Fitting a nanobody to a betaproteobacterial DnaJ

This site on the molecular chaperone DnaJ from Betaproteobacteria mixes aromatic and aliphatic side chains with hydroxyls, amides and charges. A binder has to cover the greasy surface without stripping water from polar groups that it cannot pair. The structures here are computed, and every shift in binding is a prediction, with no measurement behind it.

Target sequence: MRKIVALTITLFLFAALHANSDELNSGKGVGFKTVDDALAFLKTKASVTFTVTKPDGWIIANDSAPFTIWSFTPEGHYAYPAVVKRELKQNEKGEVSIEMTALCQAQKEPCDRLIKEFQDMNNKARKNVQDNLNK

Starting nanobody: QVQLVESGGGLVQAGGSLRLSCVVSGSISFVSIMGWYRQAPGKQRELVAAILPNGSTFYVDSVKGRFTISKDNAKKTVYLQMNSLKPEDTADYFCNLILDPPGSRGVWGQGTQVTVSS

Folding the sequences together gives this model.
């Protein structure tokens, strides 16, 4: 069963749980219907370079236009296949944010877990920085 | 995991220059986006510049044209050249990985203080 989870992420990270993947894909998500389509497109894009993490085997596509990281789960990952797109944006006040969207074709619970892990990681980076300085 | 050590900060007059260095240790240090952040007293840490593994760079508008991020893969070092410094650039400066996948993360270093006097 494929599930497409579309998250609209503003300055606040949140997750939405959905029963049907097609209802979530409005073209405002990662912009593709399948993870394979996203990967195939990125392989044709000149501004994109690829790396593979060790030992976990994630495929990371780094795009310079716009500045975006695409993180593809490896085969065997609990939420496979999936891709998380994170784009750096700067608002008119000069504040930088991470806009995150995901396309996950695994079961609902694994997909929700994946998305929550990325959201937690993004939030902890901001919080942990403040906490470390207050030591 | 990944360890980060910043250096090169100091006291400088407005209009002056400083070059910050970030020595990175760890097995995945240059397969991720690296960034420089700054934190002024009482404010949240904010990203000011980033560099992709392929060498492409990103700058916030307030530092564009004045700051240059670069890296030396052989030395496992990321640099921030800061020119035309202004009092509002006064902050603690930190480097770290940006947008890590799960299971791969940097720990914040001590940072390096930059103070720009008018």
């Amino acid at each position: 069963m494929r599930k497409i989870v579309a998250l609209t992420i503003t300055l606040f990270l949140f997750a939405a749980l959905h029963a049907n993947s097609d209802e979530l894909n409005s073209g405002k998500g990662v912009g593709f219907k399948t993870v394979d389509d996203a990967l195939a497109f990125l392989k044709t894009k000149a501004s994109v370079t690829f790396t593979v993490t060790k030992p976990d085997g994630w495929i990371i596509a780094n795009d310079s236009a716009p500045f975006t990281i695409w993180s593809f789960t490896p085969e065997g990952h609990y939420a496979y296949p999936a891709v998380v797109k994170r784009e750096l944006k700067q608002n008119e006040k000069g504040e930088v944010s991470i806009e995150m969207t995901a396309l996950c074709q695994a079961q609902k619970e694994p997909c929700d877990r994946l998305i929550k892990e990325f959201q937690d990681m993004n939030n902890k980076a901001r919080k942990n920085v403040q906490d470390n300085l207050n030591k | 995991q990944v360890q980060l050590v910043e250096s090169g900060g100091g006291l400088v007059q407005a209009g002056g220059s400083l070059r910050l260095s970030c020595v990175v240790s760890g097995s995945i240090s240059f397969v991720s986006i690296m960034g420089w952040y700054r934190q002024a007293p009482g404010k949240q840490r904010e990203l000011v510049a980033a560099i992709l593994p392929n060498g492409s760079t990103f700058y916030v508008d307030s530092v564009k044209g004045r700051f240059t991020i670069s890296k030396d893969n052989a030395k496992k070092t990321v640099y921030l050249q800061m020119n035309s410094l202004k009092p509002e650039d006064t902050a603690d400066y930190f480097c770290n990985l940006i947008l890590d996948p799960p299971g791969s993360r940097g720990v914040w270093g001590q940072g390096t203080q930059v103070t720009v006097s008018s």

Numbering is sequential along each chain, not by an antibody scheme. In the starting model, CDR1 and CDR2 lie over the target's T51, N62, F67 and I69, while CDR3 reaches toward its W58, R86 and F118. Each mutant is compared with the parent, the best design so far, and a swap is carried forward only if it outperforms that parent.

1. T57I replaces a CDR2 threonine that only grazes the target's F67. The mutant underperforms in silico. It cannot be placed reliably on the target, so contacts offer no explanation.

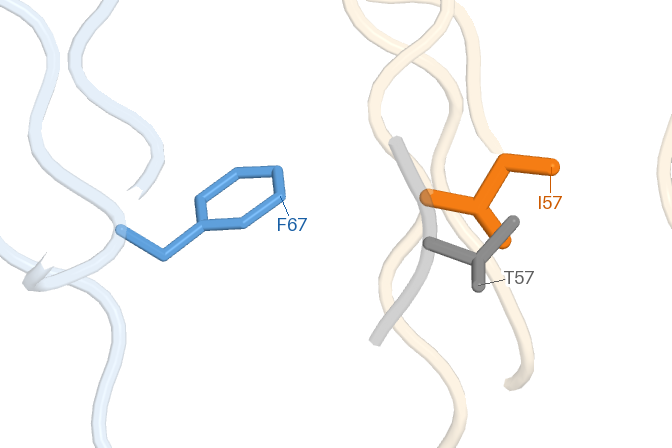
T57I beside target F67, with the old side chain gray, the new one orange and target residues blue. Each close-up shows one of several predicted models, with close polar atoms joined by dashes; only those that persist from model to model count as bonds in the text.

2. V31G removes the CDR1 side chain that rests on target T51. The prediction is about level with the parent, and valine stays. The mutant's pose is uncertain, leaving open how the loop accommodates glycine.

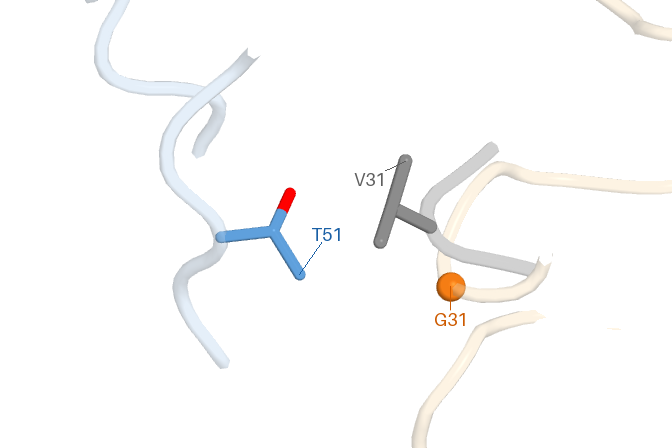
V31G with target T51.

3. L52S shrinks a CDR2 leucine lying against target S64 and F67. This mutant outperforms in silico and becomes the parent. Serine still touches F67 and adds a hydrogen bond to target N62, so a small hydroxyl probably suits this partly polar spot better than a bulky hydrocarbon.

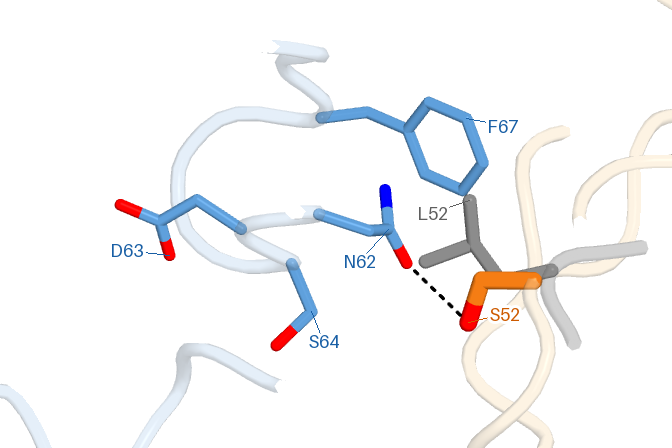
L52S among target N62, D63, S64 and F67.

4. N54D puts a charge on a CDR2 residue that contacts target T49. The computed result is essentially a tie, so asparagine remains. Aspartate hydrogen-bonds to target S64 instead, while binder P101 leaves target W58; the gain and losses may cancel.

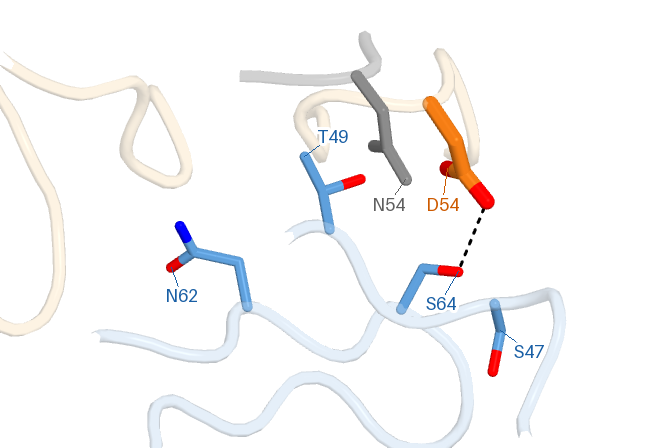
N54D with target S47, T49, N62 and S64.

5. F58Y adds a hydroxyl to the CDR2 ring that sits against target F67, L88 and V96. In silico, it underperforms. Tyrosine keeps F67 and hydrogen-bonds to target Q90 but gives up L88 and V96, and binder P101 loses target W58. The polar bond seems a poor trade for the nonpolar packing.

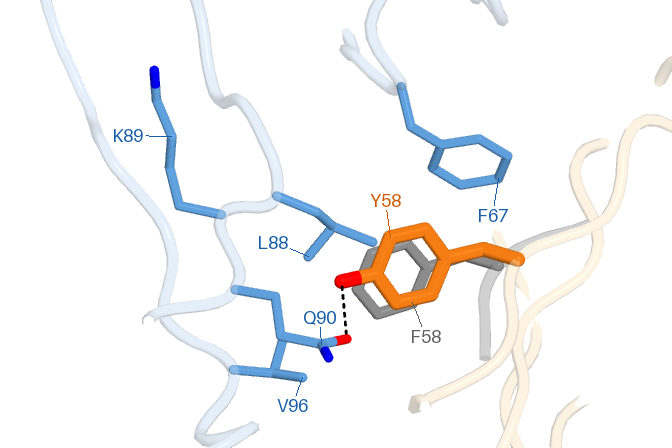
F58Y among target F67, L88, Q90 and V96.

6. A50S alters a CDR2 alanine at the fringe of target F67 and L88. The mutant underperforms by a wide margin in silico. No dependable pose emerges, though a hydroxyl might be costly to bury beside such greasy side chains.

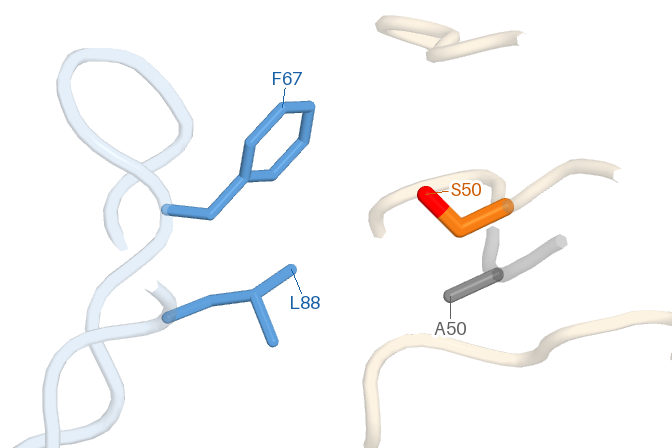
A50S beside target F67 and L88.

7. S32T adds a methyl to a CDR1 serine with no persistent target contact. It roughly matches the parent in silico and is not kept. Threonine merely brushes target N62 and I69, apparently adding little, and binder P101 slips off target W58.

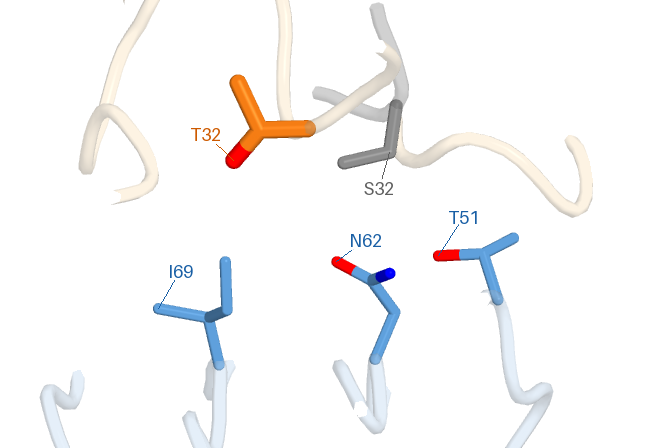
S32T with target T51, N62 and I69.

8. I51P changes a CDR2 isoleucine that scarcely reaches target F67. It underperforms severely in silico, and no trustworthy complex is found. With so little direct contact to lose, the likelier cause is proline disturbing the backbone that leads into CDR2.

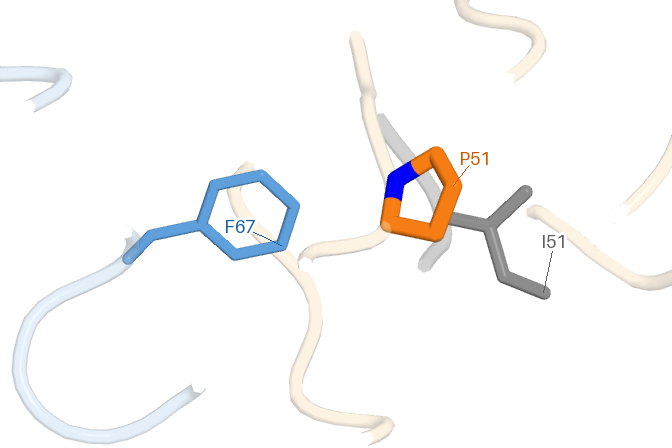
I51P laid onto the parent's pose, beside target F67.

9. P102D replaces the CDR3 proline nestled against target W58, E117, F118 and M121. In silico the mutant underperforms heavily. Its placement is unresolved, but a carboxylate would be expected to sit badly in a mostly nonpolar pocket with a glutamate alongside.

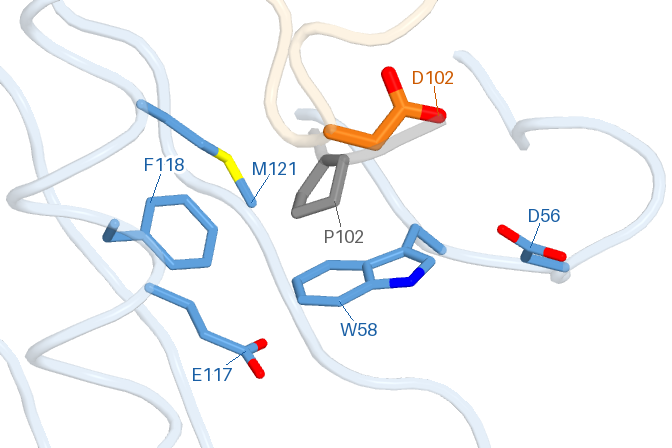
P102D among target W58, E117, F118 and M121.

10. I33P exchanges a CDR1 isoleucine that leans on target F67 and I69. The mutant far outperforms in silico and is the new parent. Proline retains I69, while binder P53 gains target T51 and binder I98 gains target L88. Since the gains lie elsewhere, proline may hold CDR1 in a shape that seats the neighbouring loops better.

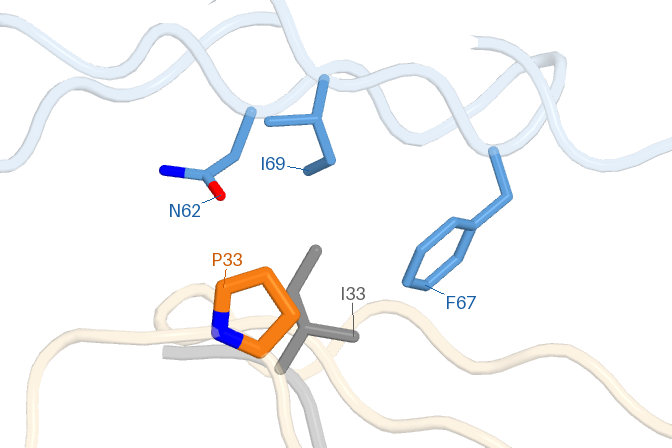
I33P with target N62, F67 and I69.

11. L99G deletes a CDR3 side chain surrounded by target F67, I69, R86, L88 and I98. The swap underperforms in silico. The backbone hydrogen bond to R86 survives, but the side-chain packing vanishes, probably leaving a hydrophobic gap. Among other shifts, binder R105 comes close to the like-charged target K124.

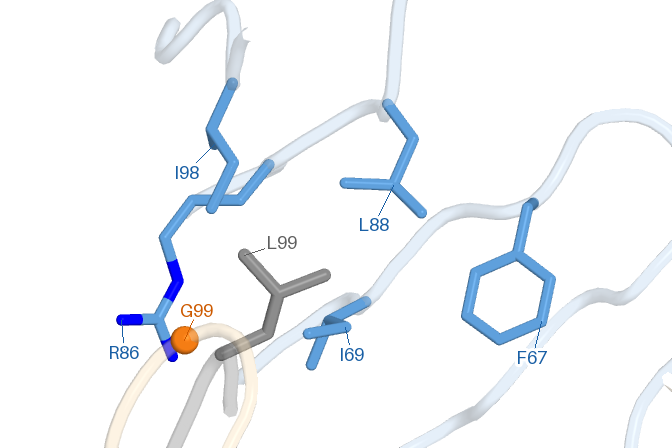
L99G among target F67, I69, R86, L88 and I98.

12. P33K puts a long, charged side chain where the CDR1 proline meets target I69. It underperforms sharply in silico. Lysine hydrogen-bonds to target N62 and the D63 backbone and touches F67 and T68, yet binder V31 loses its backbone bond to target T51, and binder P53 leaves T51 too. The new bonds apparently cannot replace the seating that proline provides.

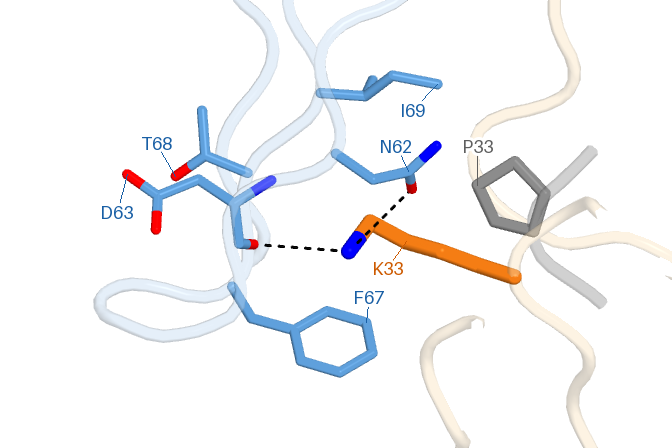
P33K with target N62, D63, F67, T68 and I69.

13. P101V replaces a CDR3 proline spanning target W58 and I60. Here the mutant underperforms in silico. Valine holds W58 but not I60, and despite some new contacts elsewhere, the same links to target T51 are lost. The proline ring probably supplies both fit and loop shape.

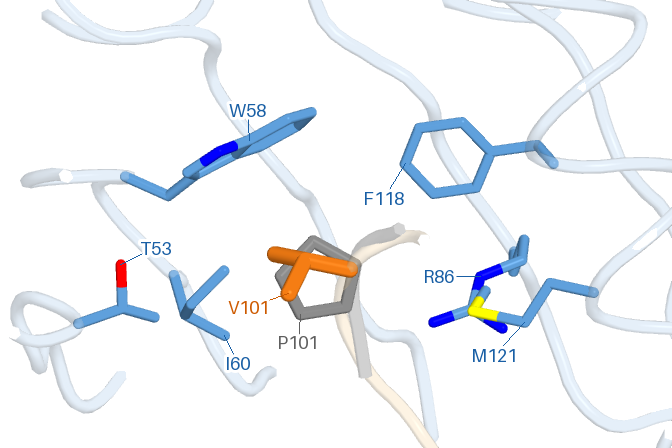
P101V near target W58, I60, F118 and M121.

14. S32N puts an amide in place of the CDR1 serine, which still has no stable partner on the target. It outperforms in silico and takes over as parent. Asparagine has no stable partner either; binder V31 gains target T53, while framework R45 loses target V129. An effect on loop shape is plausible, but the contacts do not settle it.

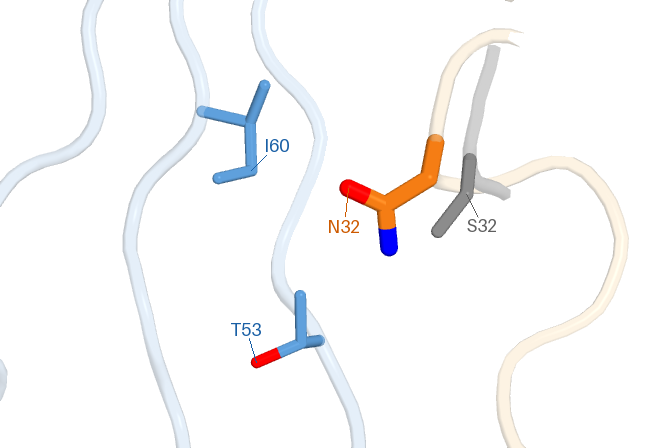
S32N with target T53 and I60.

15. L99G is made in the updated parent, where leucine still meets target F67, I69, R86, L88 and I98. The mutant underperforms greatly in silico. Glycine keeps only the backbone bond to R86, and binder V31, P53 and N54 lose their packing against target T53, T51 and T49, respectively. The leucine thus seems to steady the other loops as well.

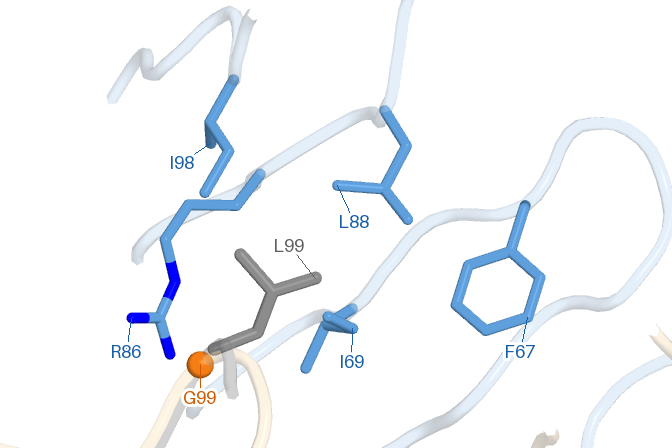
L99G surrounded by target F67, I69, R86, L88 and I98.

16. F58Y is also tried in this parent, whose phenylalanine lies against target F67, L88 and V96. In silico it underperforms by a large margin. Tyrosine loses V96, now without a bond to target Q90, and contacts with target T51 and T53 fall away. Both tyrosine mutants suggest that the hydroxyl displaces the ring from its nonpolar seat.

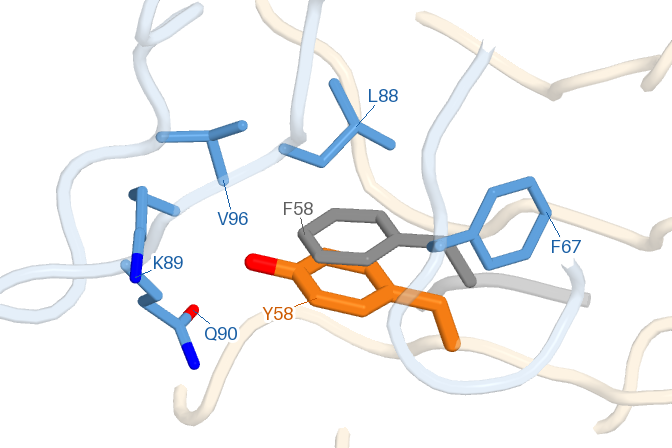
F58Y beside target F67, L88, Q90 and V96.

17. P33I restores the original residue where proline now touches target F67 and I69. The reversion strongly underperforms in silico. Isoleucine touches the same residues, and binder S52 regains its bond to target N62, but binder V31 loses its bond to target T51 and its contact with T53, and binder A50 leaves F67. This again suggests that proline acts through backbone shape.

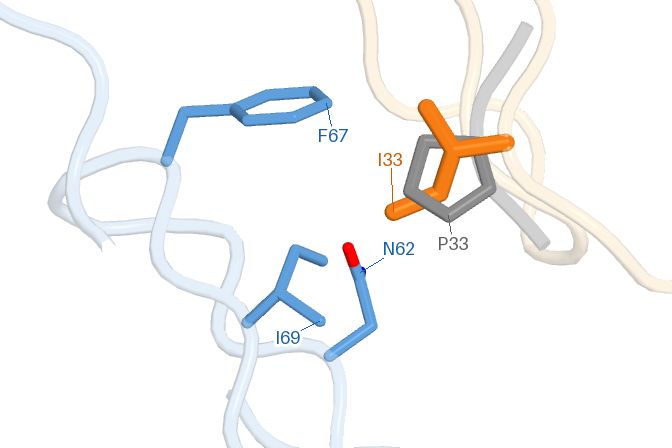
P33I with target N62, F67 and I69.

The best design overall is S32N+I33P+L52S, which far outperforms the starting nanobody in silico and has a confidently modelled interface.

Final sequence: QVQLVESGGGLVQAGGSLRLSCVVSGSISFVNPMGWYRQAPGKQRELVAAISPNGSTFYVDSVKGRFTISKDNAKKTVYLQMNSLKPEDTADYFCNLILDPPGSRGVWGQGTQVTVSS

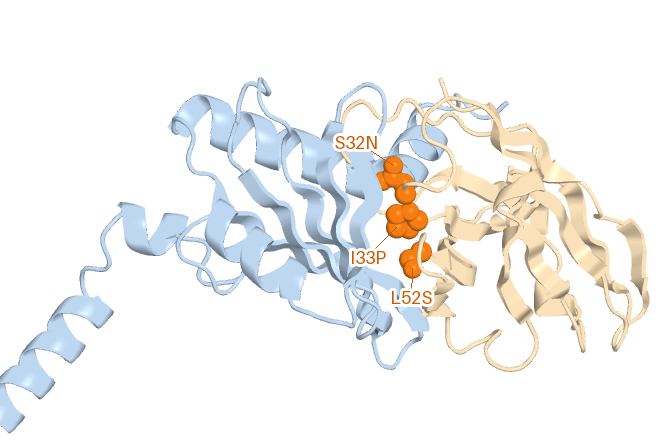
The whole final complex, with the target pale blue, the binder pale orange and the side chains of S32N+I33P+L52S as orange spheres.

For this target, the predictions favor a nonpolar centre. Binder L99 and F58 cover the target patch around F67 and L88, which appears to want a full aliphatic side chain and an aromatic ring without a hydroxyl. Binder P101 and P102 supply compact rings for the target surface around W58, I60, F118 and M121. Hydrogen bonds from the binder's backbone to target T51, R86 and Q90 accompany that packing, as does a salt bridge from binder D100 to target K124.

In CDR1 and CDR2, the predictions favor proline at 33, asparagine at 32 and a small polar serine at 52, with the CDR1 choices probably working through loop shape. They disfavor a hydroxyl at binder position 50 or 58, lysine at 33, aspartate at 102, glycine at 99, valine at 101, isoleucine at 57 and proline at 51. An added hydrogen bond is not expected to improve binding when it costs nonpolar packing or unseats the neighbouring loops.